# Redesigning a minibinder against an MmcQ/YjbR family protein

The starting design was an 83-residue minibinder that laid its second and third helices against an MmcQ/YjbR family DNA-binding protein from Hamadaea. Each effect described here rests on a model's judgement of a predicted interface, so structures and outcomes alike were computed, not measured.

Target sequence: MSDAQTARRLGLELPEAEDHSSAGFVQLRVRGKQFAWTFLDRAEPSGPREPEINVLAIRCTAADKQALLASDAEKFFTTDHYRGFPAILVRLAKVDDDELRELLIEGWRCQVPKKLAKEFDARHGA

Starting binder sequence: NYLNTSGLDLKNPEDLEMFKKGLRKAIVKVVKEFGKEEAKEILIDELIEIVRKQKLSRKEAKELFEDFFKLFEEEIKKVYGNQ

Predicted structure:
Amino acid sequence: MSDAQTARRLGLELPEAEDHSSAGFVQLRVRGKQFAWTFLDRAEPSGPREPEINVLAIRCTAADKQALLASDAEKFFTTDHYRGFPAILVRLAKVDDDELRELLIEGWRCQVPKKLAKEFDARHGA
Amino acid sequence: NYLNTSGLDLKNPEDLEMFKKGLRKAIVKVVKEFGKEEAKEILIDELIEIVRKQKLSRKEAKELFEDFFKLFEEEIKKVYGNQ
Repeated sequence: MSDAQTARRLGLELPEAEDHSSAGFVQLRVRGKQFAWTFLDRAEPSGPREPEINVLAIRCTAADKQALLASDAEKFFTTDHYRGFPAILVRLAKVDDDELRELLIEGWRCQVPKKLAKEFDARHGA
Repeated sequence: NYLNTSGLDLKNPEDLEMFKKGLRKAIVKVVKEFGKEEAKEILIDELIEIVRKQKLSRKEAKELFEDFFKLFEEEIKKVYGNQ
């Protein structure tokens, strides 16, 4: 079981990650691009979106998104707003810290040059 | 359903290749019937069910969806040309 503070901590361990979070809203960026952020939920169709601190959006590829959605609907979901957007919604209370770390790495990988990602993999995958 | 895994084990490379041949045909059929945007959604939903029924790992599912998106774009180019 994880939470928003753990997500911030784990994401900031990644090379060049920057913390742009505020009270009640996680936002992690790398090279000017966000890779993890608090889901803004819309309670009514025309109403304002409100932060849901226990749900984290994480950048992903289209293929990875579908694989995640297929693997566990208790952990991973999407909405009509996010349908074509390259991010997966994660229920933080349903994932452990190891799984969350892996998701954050993949989100960060989407936003960095291949060279930086390969350097990271060499230090952590060898 | 447009996709059929009858008698196939998608964890087996030969069965997976056979399934992909059927997937190409299904892409053409569903795109012709519903258009490319709706066809993608229909086939994604069917692939999700197949991933679950075949009990594919997250890695196996990711690879299947990567292959699907590649095959989908390839078949779209054949149908609509290089517009």

The site centred on an alanine-rich helical stretch of the target, from Ala62 to Ala70. From binder helix 2, Ile44, Ile48, Val51 and Arg52 met this stretch, while Glu41 reached the target's Arg83. Helix 3 contributed Arg58, Ala61, Lys62, Phe65, Glu66 and Phe69. All substitutions below were made in the binder.

## Round 1: Ile44Asn and Lys62Trp

Ile44 rested against the target's Gln66, and Lys62 against its Asp64. Replacing both left predicted binding about the same, and the starting design was kept. Asn44 hydrogen-bonded to Gln66 and Trp62 covered Ala63 and Asp64, while the binder's Arg58 switched its salt bridge from Glu99 to Asp64.

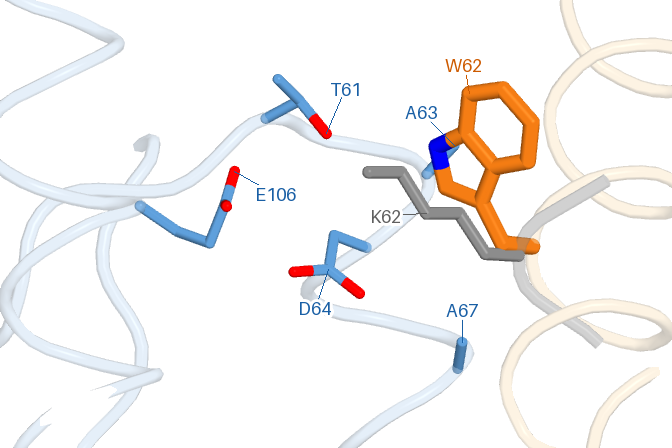
Lys62Trp near target Ala63, Asp64 and Ala67, with the old side chain gray, the new one orange and target residues blue. Throughout, dashed lines are the polar contacts of just the one model drawn; only those that persist from model to model count as bonds in the text.

## Round 2: Ile44Leu

Ile44, still beside the target's Gln66, was now changed alone. The variant was far more likely to bind, by the model, and became the best design so far. Leucine touched the same residue, but binder Arg58 gained a hydrogen bond to Ser71, and Lys62 a salt bridge with Asp64. Lacking isoleucine's branch next to the backbone, leucine may have suited the helix better.

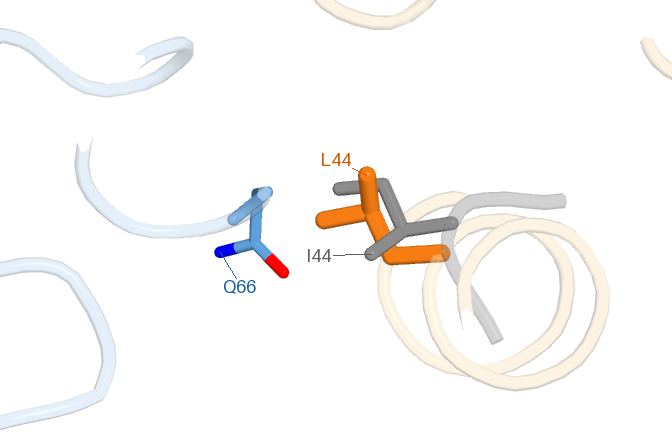
Ile44Leu beside target Gln66.

## Round 3: Phe65His and Phe69Met

Phe65 lay over the target's Ala63, Gln66 and Ala67, and Phe69 over Ala62, Ala63 and Gln66. The pair of substitutions was predicted to weaken binding greatly and was dropped. No reliable bound arrangement emerged. Alanines leave a helix surface open, and broad nonpolar rings probably covered it better than polar histidine and flexible methionine.

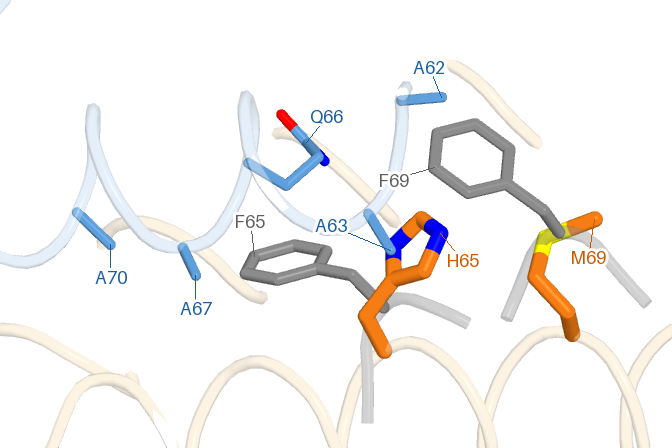
Phe65His and Phe69Met with target Ala62, Ala63, Gln66, Ala67 and Ala70.

## Round 4: Val51Glu and Glu66Tyr

Val51 touched the target's Ala70, and Glu66 its Ala63. By the model, this variant was much less likely to bind, and it was discarded. Its placement was uncertain. A charge against Ala70's methyl group could have been costly, although the tyrosine might also have contributed.

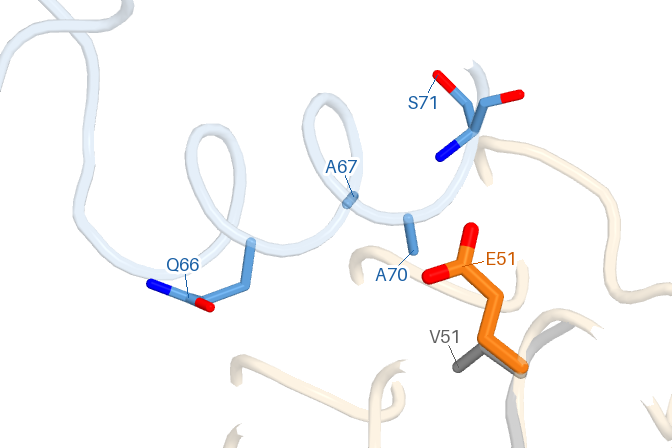
Val51Glu, overlaid on the earlier design's pose, near target Gln66, Ala67, Ala70 and Ser71.

## Round 5: Ile48Met and Glu66Lys

Ile48 sat against the target's Ala70, and Glu66 against Ala63. Together the substitutions were predicted to weaken binding, so neither was kept. Met48 reached Leu69 as well as Ala70, and Lys66 still met Ala63, but binder Arg52 no longer packed against Ala70. The longer methionine may have crowded it.

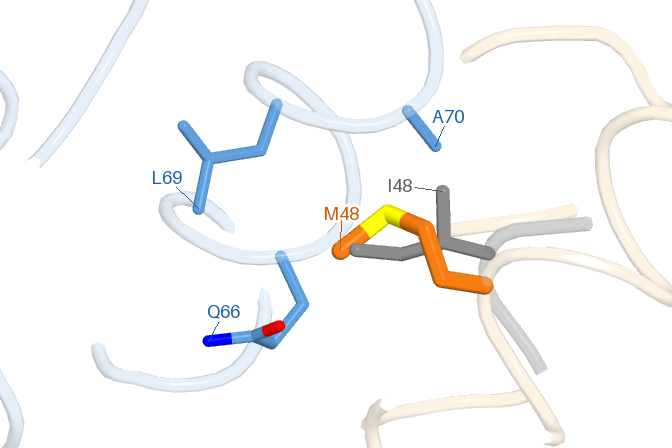
Ile48Met with target Gln66, Leu69 and Ala70.

## Round 6: Lys62Arg and Phe69Lys

Lys62 formed a salt bridge with the target's Asp64, while Phe69 covered Ala62, Ala63 and Gln66. Predicted binding fell sharply, and the pair was rejected. The model could not settle on a complex. Since arginine preserved the charge at 62, trading a nonpolar ring for lysine seemed the likelier cause.

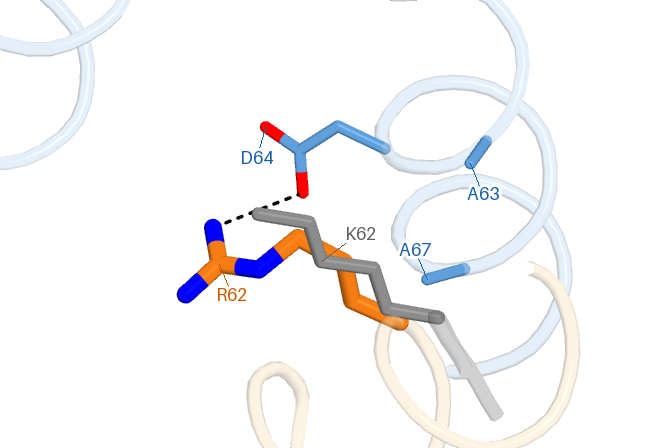
Lys62Arg near target Ala63, Asp64 and Ala67.

## Round 7: Arg52Tyr and Ala61Pro

Arg52 hydrogen-bonded to the backbone of target Leu69 and Ala70, and Ala61 touched Ala67. The variant was far less likely to bind, by the model, and was set aside. With no dependable structure, two explanations remained: tyrosine could not reproduce arginine's multiple hydrogen bonds, and proline could have distorted helix 3.

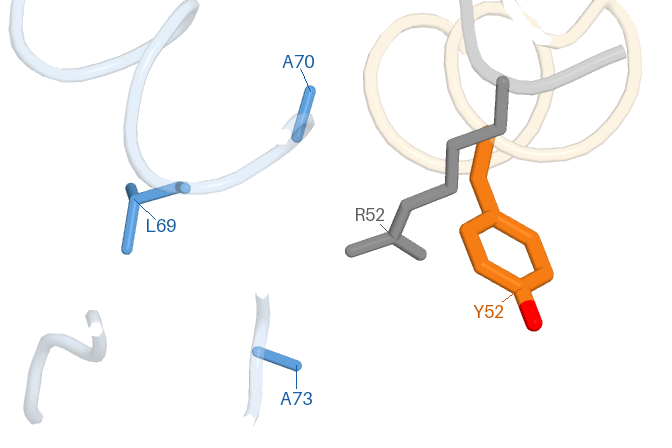
Arg52Tyr near target Leu69, Ala70 and Ala73.

## Round 8: Ile48His and Phe69Glu

Ile48 met the target's Ala70, and Phe69 its Ala62, Ala63 and Gln66. These substitutions were predicted to weaken binding markedly and were not retained. His48 hydrogen-bonded to Gln66, and Glu69 to the Ala63 backbone, but binder Val51 left Ala70 and Arg52 lost its backbone hydrogen bonds. The new polar contacts apparently failed to repay those losses.

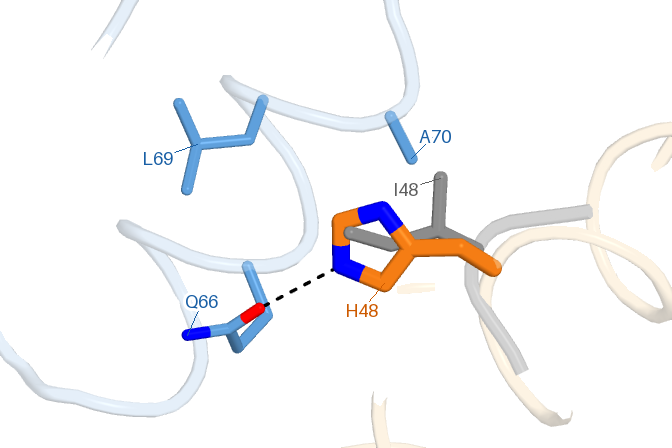
Ile48His with target Gln66, Leu69 and Ala70.

## Round 9: Ala61Tyr and Phe65His

Both Ala61 and Phe65 touched the target's Ala67, with Phe65 also spanning Ala63 and Gln66. The model rated binding much less likely, and the Ile44Leu design remained the best so far. No trustworthy complex was obtained. Tyrosine may have been too large for alanine's space, and histidine too polar for this patch.

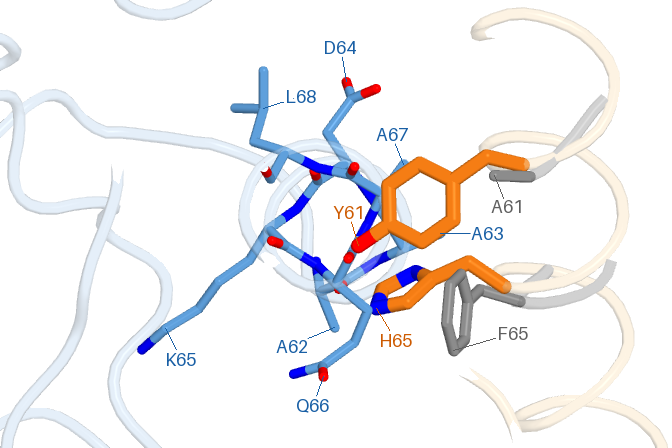
Phe65His and Ala61Tyr, overlaid on the earlier design's pose, along target Ala62 to Leu68.

## Round 10: Leu44Gln and Lys62Met

Leu44 contacted the target's Gln66, and Lys62 paired with Asp64. Predicted binding was essentially unchanged, so the variant was not adopted. Gln44 kept its contact, Met62 lay against Ala63 and Asp64, and binder Arg58 took over the salt bridge. Glutamine, like leucine, favors helices, so shape may have mattered more than polarity at 44.

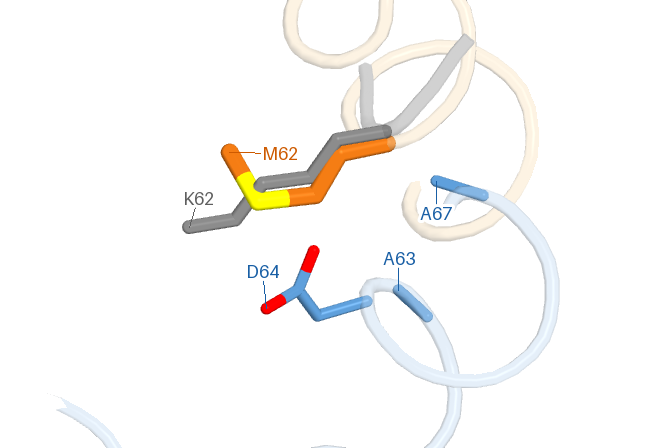
Lys62Met near target Ala63, Asp64 and Ala67.

## Round 11: Arg58Tyr and Lys62Arg

Arg58 touched the target's Leu68, hydrogen-bonded to Ser71 and paired with Glu99, but lay close to the like-charged Lys75; Lys62 paired with Asp64. The combination was predicted to strengthen binding greatly and became the best design so far. Tyr58 packed against Ala67 and Leu68 and hydrogen-bonded to Asp64, while Arg62 lay against Ala63. Tyrosine plausibly suited this mixed surface and relieved repulsion, though neither substitution was tested alone.

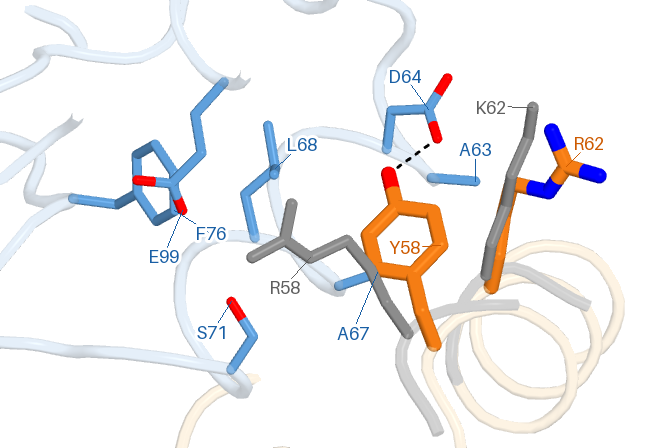
Arg58Tyr and Lys62Arg with target Ala63, Asp64, Ala67, Leu68, Lys75's neighbor Phe76, Ser71 and Glu99.

## Round 12: Phe65Ser

Phe65 still spanned the target's Ala63, Gln66 and Ala67. With serine there, the design was less likely to bind, by the model, so phenylalanine stayed. Ser65 did not reach Ala67, and binder Phe69 lost touch with Gln66. This single substitution suggested that the ring's nonpolar coverage mattered.

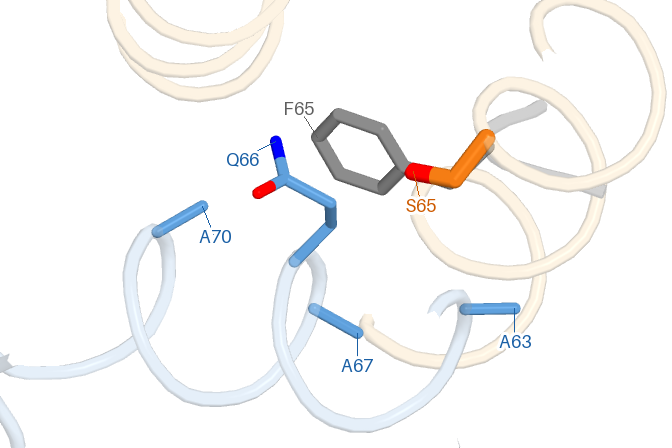
Phe65Ser with target Ala63, Gln66, Ala67 and Ala70.

## Round 13: Asn4Ser and Glu41Asp

Asn4, in a loop, had no consistent target contact, while Glu41 now rested against the target's Arg83. The substitutions made little difference to predicted binding and were not kept. Ser4 stayed clear of the target. Asp41 and binder Asp45 both formed salt bridges with Arg83, perhaps too exposed to water to add much.

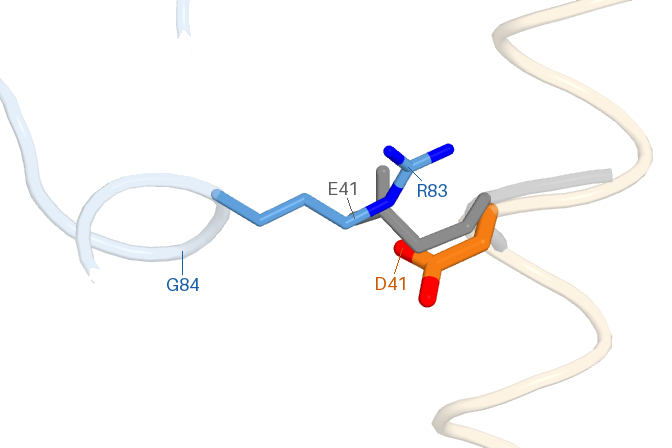
Glu41Asp beside target Arg83 and Gly84.

## Round 14: Glu41Asp and Glu73Asp

Glu41, against the target's Arg83, was shortened again, along with Glu73, which made no lasting contact. The model found binding about as likely as before, and both glutamates stayed. Asp41 touched Arg83 without a salt bridge this time, and Asp73 made no steady contact. The length of the acid seemed unimportant.

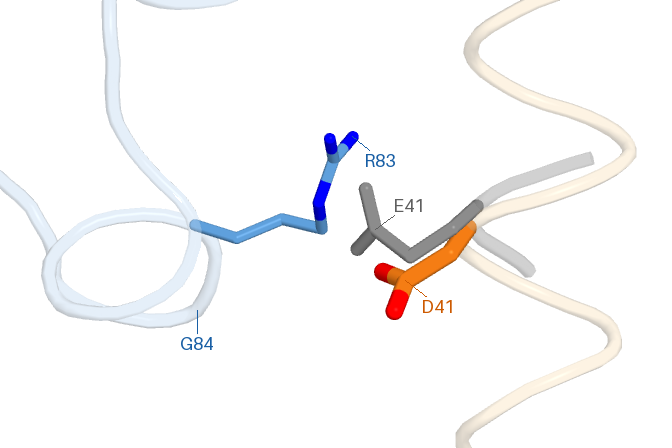
Glu41Asp near target Arg83 and Gly84.

## Round 15: Glu41Tyr and Glu66Gln

Glu41 lay against the target's Arg83, and Glu66 against Ala63. This pair was predicted to strengthen binding and gave a new best design so far. Both replacements kept the same partners. An aromatic face can stack on arginine, and neutral glutamine may have sat more easily near the target's acidic Asp64, but their contributions could not be separated.

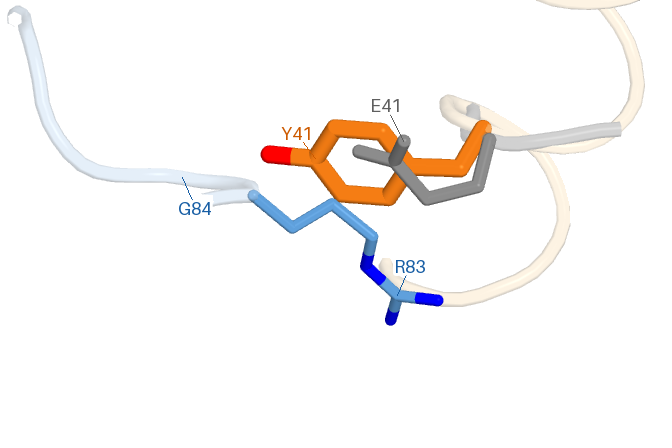
Glu41Tyr beside target Arg83 and Gly84.

## Round 16: Tyr41Leu and Tyr58Leu

Tyr41 met the target's Arg83, and Tyr58 touched Ala67 and Leu68 while hydrogen-bonding to Asp64. Binding became far less likely, by the model, so both tyrosines were retained. Leu41 lost Arg83, and Leu58 kept the packing but not the hydrogen bond. Nonpolar character alone apparently did not suffice at one or both positions.

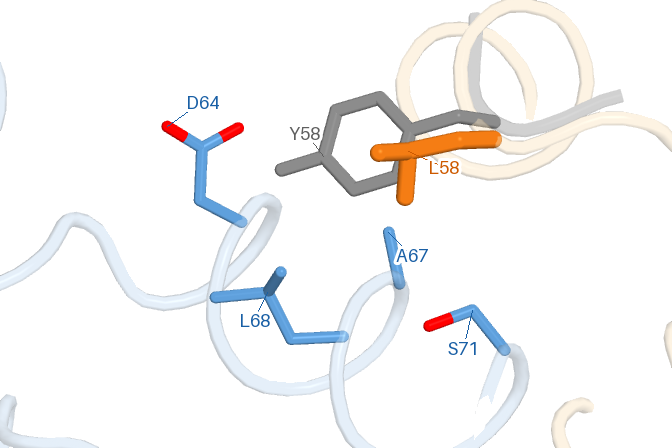
Tyr58Leu with target Asp64, Ala67, Leu68 and Ser71.

## Round 17: Glu38Asp and Tyr41Thr

Glu38 formed a salt bridge with the target's Arg83, the residue Tyr41 rested on. Shortening both was predicted to weaken binding severely, and the variant was dropped. Asp38 lost steady contact and Thr41 only grazed Arg83, suggesting that reach mattered here.

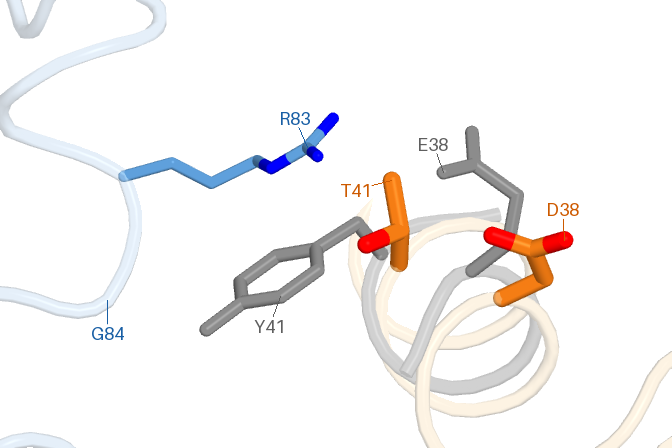
Glu38Asp and Tyr41Thr near target Arg83 and Gly84.

## The final design

The best design overall came from round 15 and carried Glu41Tyr, Ile44Leu, Arg58Tyr, Lys62Arg and Glu66Gln. Its interface was confidently predicted, and by the model it was far more likely to bind than the start.

Final binder sequence: NYLNTSGLDLKNPEDLEMFKKGLRKAIVKVVKEFGKEEAKYILLDELIEIVRKQKLSYKEARELFQDFFKLFEEEIKKVYGNQ

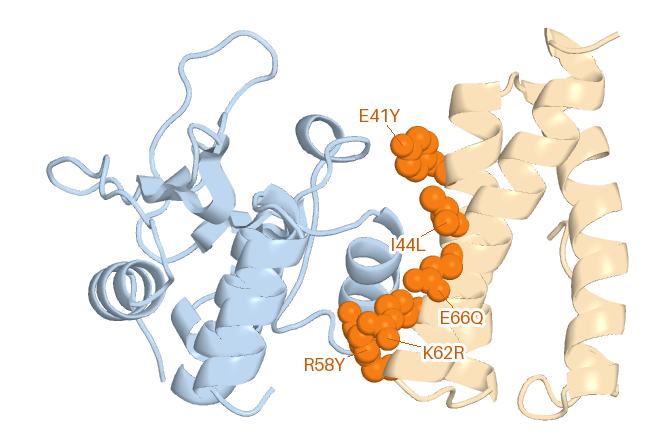
The final complex, with the target pale blue, the binder pale orange and side chains that differ from the start as orange spheres.

## What this target wants from a binder

The predictions favored nonpolar cover for the target's alanine-rich helix: binder Phe65 and Phe69 over the stretch from Ala62 to Ala67, and Ile48 and Val51 at Ala70, with Arg52 hydrogen-bonding to the nearby backbone. At binder position 44, facing target Gln66, they preferred leucine to isoleucine and appeared to tolerate glutamine.

Around the edges, they favored Tyr58, which combined packing with a hydrogen bond to target Asp64, and the long Glu38 and aromatic Tyr41 at target Arg83. Binder position 62 seemed permissive, ending as an arginine paired with Asp64, and neutral Gln66 was accommodated against target Ala63.

The predictions argued against polar or charged replacements at binder positions 48, 51, 65 and 69, bulk or proline at 61, and side chains too short to reach Arg83. Most of these warnings came from paired substitutions; only the one at position 65 was shown in isolation.